Designing a minibinder for an HD domain-containing protein

Let's begin with a tyrosine. It sits in a helix of our target, an HD domain-containing protein, right beside an arginine, and our 70-residue starting binder rests methionine side chains against its ring.

Here is the target: MNALAIINKYYSEENELKHILLTHSRSVADKALQIAVKHPELHLDTGFLEEAALLHDIGIFMTDASGIQCFGTHPYICHGYLGSELLMKEGYPRHALVCERHTGAGMSLQSIIEQDLPIPHRDMVPVSMEEQVICFADKFFSKTHLDREKSVEKALKSISRYGEDGVIRFKHWCECFL

And here is the starting binder: SAVDELMELIDRVDDPDLKREGQKKLRRIMMLNGEVDTEEKVARYLEAMAADGSETPEAKIRLFLRLVRQ

Co-folded model of the target and the binder:
């Protein structure tokens, strides 16, 4: 599959938003592929890993996040499920699951209900090893600071602001993927 | 940062129910807007609170909660 061709369909202008998306998504893909090389015992599907990482944020243009040039109507938290719906429509359901399961360090159904989040009420926690690796890699790269990779400590501090469930998953992923 | 400033303001609130409500709404803003937009959104709330002229942490946090509902 050609992930860039799909991105170009929805990001047709060469603007700052497209630059942010492509730079961030490439950083996440490269880290995910580094994990695959370091951990051959995980038997990661590297072709899929790269494609899904490049596409994981495709839904951001539909959200209201002016700090990254997104002027849509949905709250930013929606970009995961909106990207999922977009990729389902394109015929890529496996890639779609990466999109909707990557926000936060995953979001359980219980957390979504308890926090009254404006997203579908279903479990949105990574399941496959590829889904987990991409969600993990994503936590090291900010769309507002494109030129750097976070330390584990900074990534963990950022996640801890959103609750303990994500902290537990991220610490487990550190043990598996670092 | 704007988030840190608001957290400190919430921490200075004496009323435990008001403090808890402030913490809950800040967490929701962080969840809704993620790392990409939370600082900007919280900074706008802080600016509105400063423009109102409320002087106590309690008055400021009551205003914050009202603005978030809008």
């Amino acid at each position: 599959m050609n992930a860039l061709a799909i991105i170009n369909k929805y990001y047709s202008e060469e603007n700052e938003l497209k630059h942010i998306l492509l730079t961030h998504s490439r950083s996440v893909a490269d880290k995910a592929l580094q994990i695959a090389v370091k951990h051959p015992e995980l038997h990661l599907d590297t072709g899929f890993l790269e494609e899904a990482a490049l596409l994981h944020d495709i839904g951001i243009f539909m959200t209201d996040a002016s700090g990254i040039q997104c002027f849509g109507t949905h709250p930013y938290i929606c970009h995961g499920y909106l990207g999922s719906e977009l990729l389902m429509k394109e015929g890529y359901p496996r890639h779609a699951l990466v999109c909707e399961r990557h926000t936060g360090a995953g979001m359980s159904l219980q957390s979504i209900i308890e926090q009254d989040l404006p997203i579908p009420h279903r479990d949105m926690v990574p399941v496959s090893m590829e889904e987990q690796v991409i969600c993990f890699a994503d936590k090291f790269f900010s769309k507002t600071h494109l030129d750097r990779e976070k330390s584990v400590e900074k990534a963990l501090k950022s996640i801890s602001r959103y609750g303990e469930d994500g902290v537990i998953r991220f610490k487990h992923w550190c043990e598996c993927f670092l | 940062s704007a988030v840190d400033e608001l957290m400190e303001l919430i921490d200075r609130v004496d009323d435990p129910d008001l403090k808890r409500e402030g913490q809950k709404k800040l967490r929701r803003i962080m969840m809704l807007n993620g790392e990409v937009d939370t600082e900007e959104k919280v900074a706008r709330y802080l600016e509105a609170m400063a423009a109102d002229g409320s002087e106590t942490p309690e008055a400021k946090i009551r205003l914050f909660l009202r603005l978030v509902r809008q």

Every structure and every change in binding you will meet is computed, and none is measured. That tyrosine is the target's Y162. The binder's second helix runs past it toward the target's Y76, I77 and P118, while its third helix meets a target loop spanning A65 to I68. We compare each variant with the best design so far, which I'll call the parent sequence.

1. With E35R in place, the binder is predicted to match the parent sequence. In its third helix, E35 forms a salt bridge with the target's K150, and arginine puts a positive charge beside that lysine instead. You might expect a penalty. Perhaps the bridge is worth little, or new contacts with the target's R161 and Y162 compensate. We keep the parent sequence.

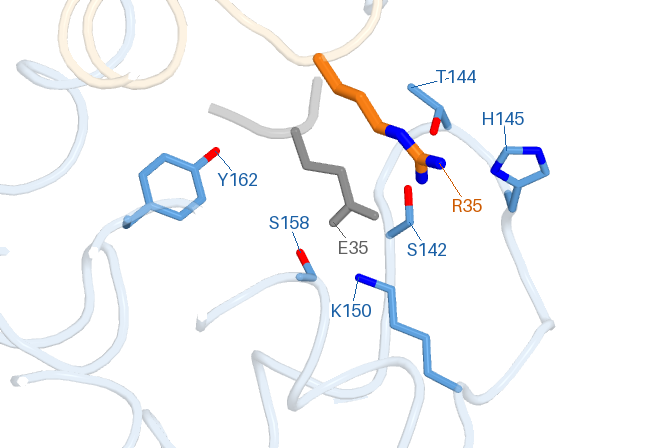
E35R near the target's K150, S142 and Y162, with the old side chain gray, the new one orange and target residues blue. These views use one predicted model apiece and draw its polar contacts as dashes; the text counts only contacts that most of the models share.

2. It seems from the prediction that the R28H, D37W variant binds less strongly than the parent sequence. In the binder's second helix, R28 hydrogen-bonds to the target backbone at Q115 and D116, whereas the shorter histidine reaches only Q115. In the third helix, tryptophan gives up D37's hydrogen bond to the target's G67 backbone and leans on S66. Either loss could matter, and we keep neither edit.

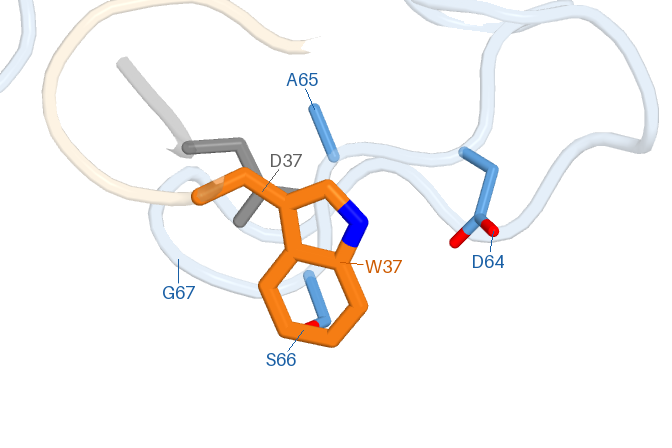
D37W beside the target's A65, S66 and G67.

3. Consider D4E. Relative to the parent sequence, predicted affinity is neither raised nor lowered. D4, in the binder's first helix, has no lasting contact, and the longer glutamate reaches the target's R161 to form a salt bridge. But the binder's D37 lets go of the target's G67, possibly offsetting the gain. D4 stays.

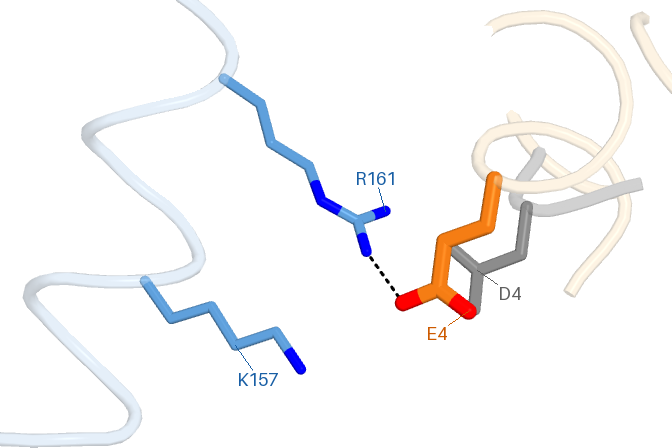
D4E with the target's K157 and R161.

4. According to the prediction, R27Q with E35D makes the binder no better or worse at holding the target. R27, in the second helix, only grazes the target, while glutamine hydrogen-bonds to the target's R161 backbone. Aspartate preserves the bridge to the target's K150, but the binder's M30 slips off Y162. It looks like an even trade, so the parent sequence stands.

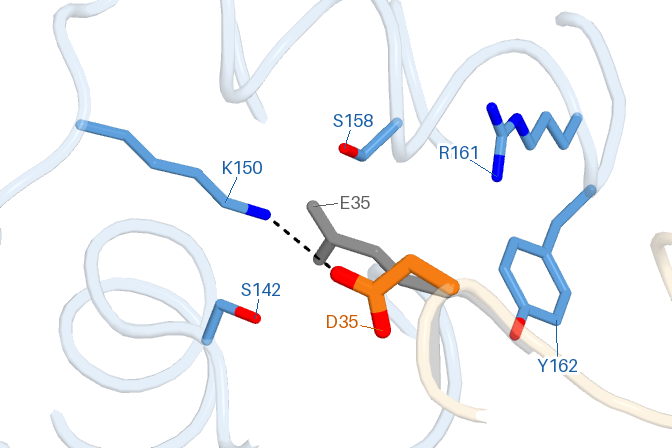
E35D near the target's K150, S142 and S158.

5. With L32K in place, the binder is predicted to underperform the parent sequence by a wide margin. L32, in the second helix, lies against the target's P118 and makes backbone hydrogen bonds with Y76 and I77. With lysine, no reliable bound arrangement emerges. My inference is that this greasy spot cannot accommodate a charge. We keep leucine.

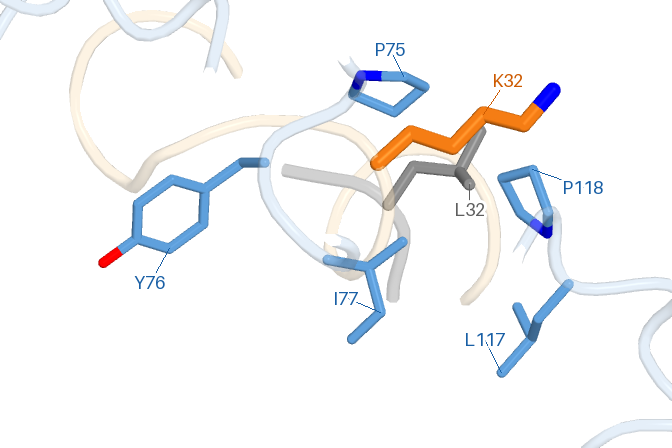
L32K with the target's P75, Y76, I77, L117 and P118.

6. It seems that the D4N, E40D variant binds, as modelled, about as strongly as the parent sequence. Neither residue at binder position 4 holds a contact. In the third helix, E40 hydrogen-bonds to the target's S66 and the G67 backbone, and the shorter aspartate merely brushes G67. Those bonds may be dispensable, or a new one from the binder's M30 backbone to the target's Y162 may cover for them. Neither edit goes forward.

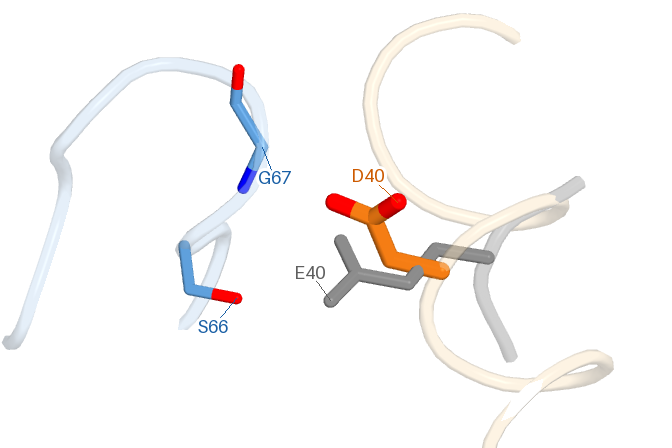
E40D beside the target's S66 and G67.

7. Consider R28K together with E35W. Predicted affinity falls far below that of the parent sequence. Lysine lacks the branched group with which arginine can bond to the target's Q115 and D116 backbone, and bulky tryptophan cannot form a salt bridge with the target's K150. With no trustworthy complex to inspect, we cannot divide the blame. Both are dropped.

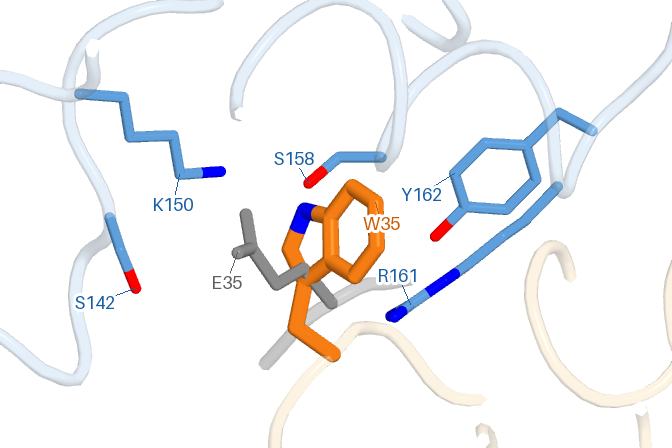
E35W with the target's K150, S158, R161 and Y162.

8. According to the prediction, L32M leaves the binder no better or worse at holding the target. Methionine keeps leucine's contact with the target's P118 and the backbone bond to I77, loses the bond to Y76, and also touches P75 and L117. Set beside lysine, this suggests that the position needs a hydrophobic side chain but allows some freedom of shape. L32 remains.

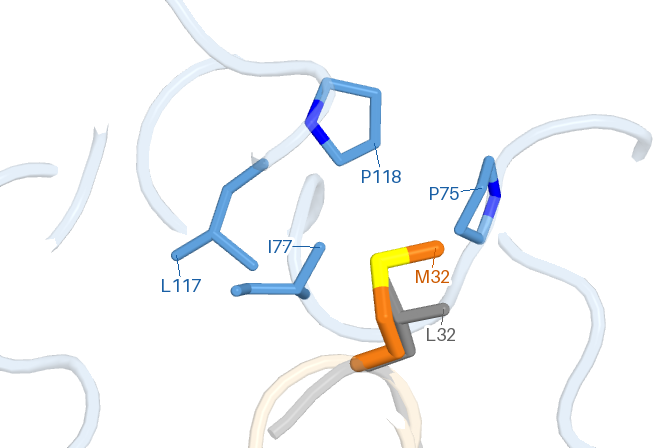
L32M among the target's P75, I77, L117 and P118.

9. With E40N in place, the binder is predicted to outperform the parent sequence. Asparagine retains the hydrogen bond to the target's S66 and releases the one to G67, and the binder's R44, a helical turn away, now bonds to S66 too. Removing the negative charge may free that arginine. Aspartate, similar in size but charged, brought no gain alongside D4N, which fits this reading. E40N joins the parent sequence.

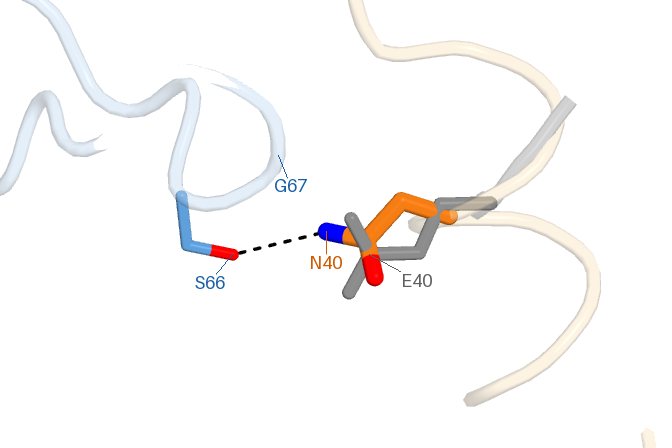
E40N beside the target's S66 and G67.

10. It seems that the E35W, N40F variant binds less strongly, by prediction, than the new parent sequence. Tryptophan exchanges the salt bridge with the target's K150 for a backbone hydrogen bond to Y162. Phenylalanine rests on the target's G67 but cannot hydrogen-bond to S66, and the binder's R44 loses S66 as well. That loop may prefer polar partners, although E35W could be responsible too. We keep neither.

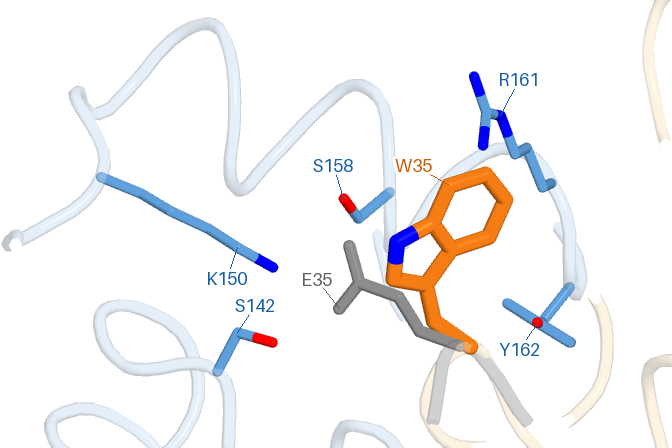
E35W near the target's S142, K150 and Y162.

11. Consider M31H with G34S. Relative to the parent sequence, predicted affinity is raised. M31, in the second helix, lies against the target's Q115 and Y162. Histidine offers both a flat ring and polar nitrogens, so it fits against I77, L117 and Y162 while hydrogen-bonding to Q115, and its backbone bonds to I77 in place of L32's. In the binder's adjoining loop, G34 scarcely meets the target, whereas serine nestles against I68 and Y76. The binder's first helix also engages, with V3 touching the target's R161 and D4 bridging to K157 and R161, though the bridge to K150 goes. We cannot credit either edit alone, and both go forward.

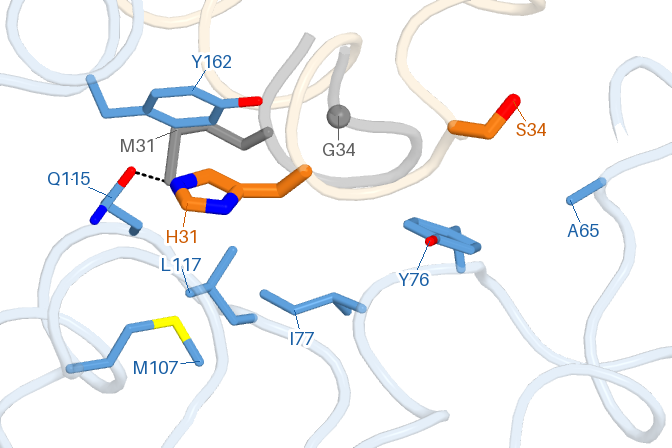
M31H and G34S with the target's Y76, I77, Q115, L117 and Y162.

12. According to the prediction, M7F makes the binder no better or worse at holding the target. In the first helix, M7 lies along the target's R161, and phenylalanine does the same, while the binder's V3 loses touch with that arginine. The ring apparently adds no net benefit, so methionine stays.

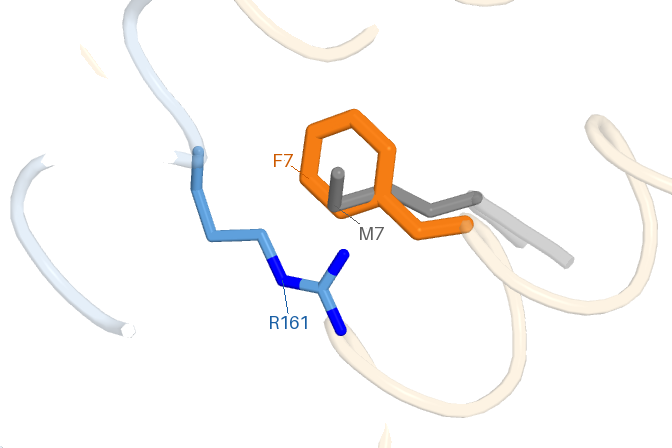
M7F against the target's R161.

13. With R27H and L67Y in place, the binder is predicted to underperform the parent sequence. By now R27 hydrogen-bonds to the target's R161 backbone and rests against Y162, and histidine does both. Binder position 67, in the fourth helix, makes no sustained contact as either residue. V3 leaves the target's R161, but that also happened with M7F at no evident cost. The contacts don't explain this result, and we drop both edits.

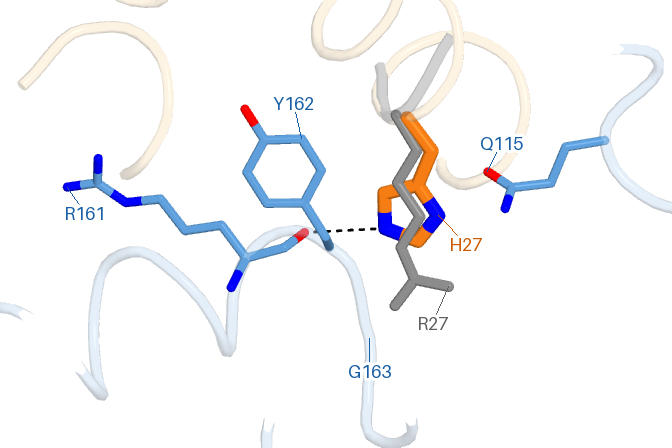
R27H near the target's Q115, R161 and Y162.

14. It seems that the R27H, V36P variant is predicted to bind less strongly than the parent sequence. Histidine again preserves arginine's contacts. In the third helix, V36 touches the target's G67, and proline adds I68 and T144, but the binder's H31 loses its packing against the target's I77, and V3 again leaves R161. Proline may distort the helix, or R27H may be the common weakness, but we have not seen either alone. Neither is kept.

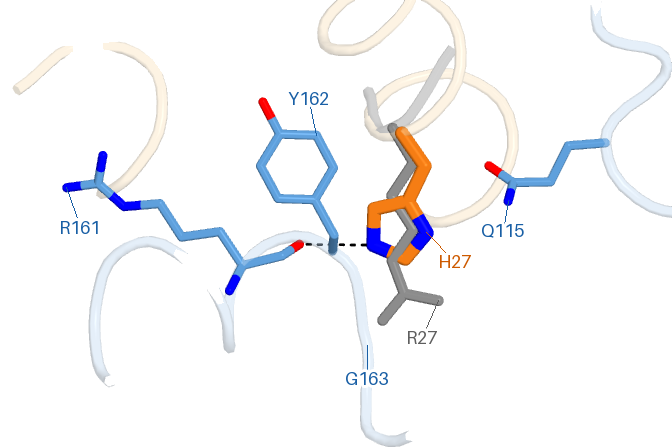
R27H with the target's R161, Y162 and G163.

15. Consider M7I. Relative to the parent sequence, computed affinity is neither raised nor lowered. Isoleucine lies against the target's R161 just as methionine and phenylalanine do, so this position seems indifferent to which of these hydrophobic shapes it carries. The parent sequence stands.

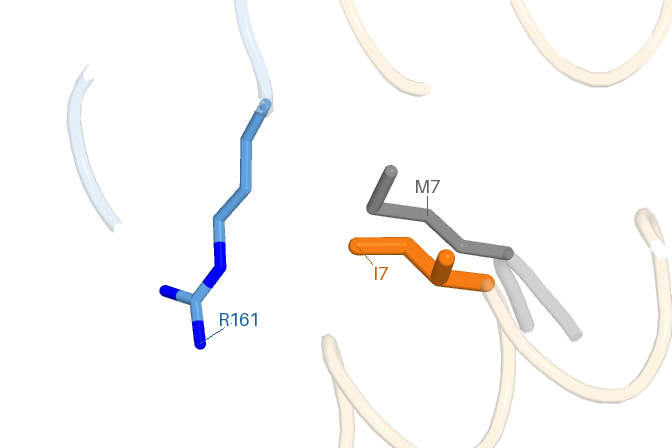
M7I against the target's R161.

Our best design overall therefore carries M31H, G34S and E40N. It is predicted to bind far better than the starting binder, with a confidently modelled interface.

Here is its sequence: SAVDELMELIDRVDDPDLKREGQKKLRRIMHLNSEVDTENKVARYLEAMAADGSETPEAKIRLFLRLVRQ

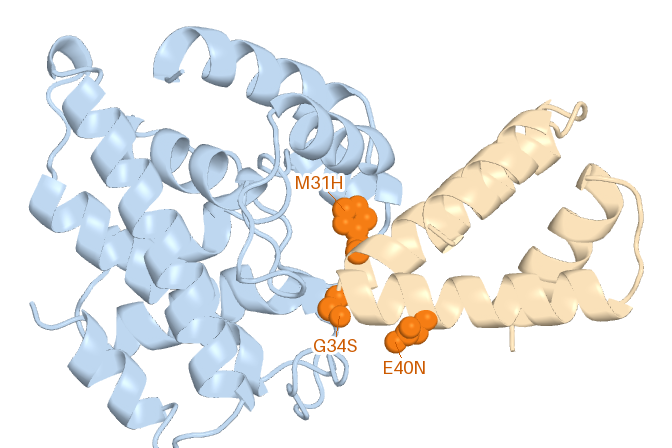
The whole final complex, with the target pale blue, the binder pale orange and side chains that differ from the start as orange spheres.

So what does this target want, as far as the predictions go? At the center, they favor a hydrophobic residue at binder position 32, leucine or methionine, against the target's P75 and P118. Beside it they favor the pairing of H31 and S34, which covers the target's I68, Y76, I77, L117 and Y162. The binder's R27 and R28 hydrogen-bond to the target backbone, and M30 rests on R161 and Y162. The first helix offers V3 and a hydrophobic position 7 to the target's R161, with acidic D4 facing K157 and R161.

Along the target's A65 to G67 loop, the predictions favor the binder's V36 for packing, D37 for backbone hydrogen bonds, and a neutral amide at position 40, although N40 is not among the final model's steady contacts. The salt bridge from position 35 appears optional.

The clearest thing to avoid is lysine at binder position 32. Be wary, too, of replacing R28, of histidine at 27, of proline at 36 and of large aromatics at 35, 37, 40 or 67, remembering that each of these was predicted to weaken binding only in company with another edit.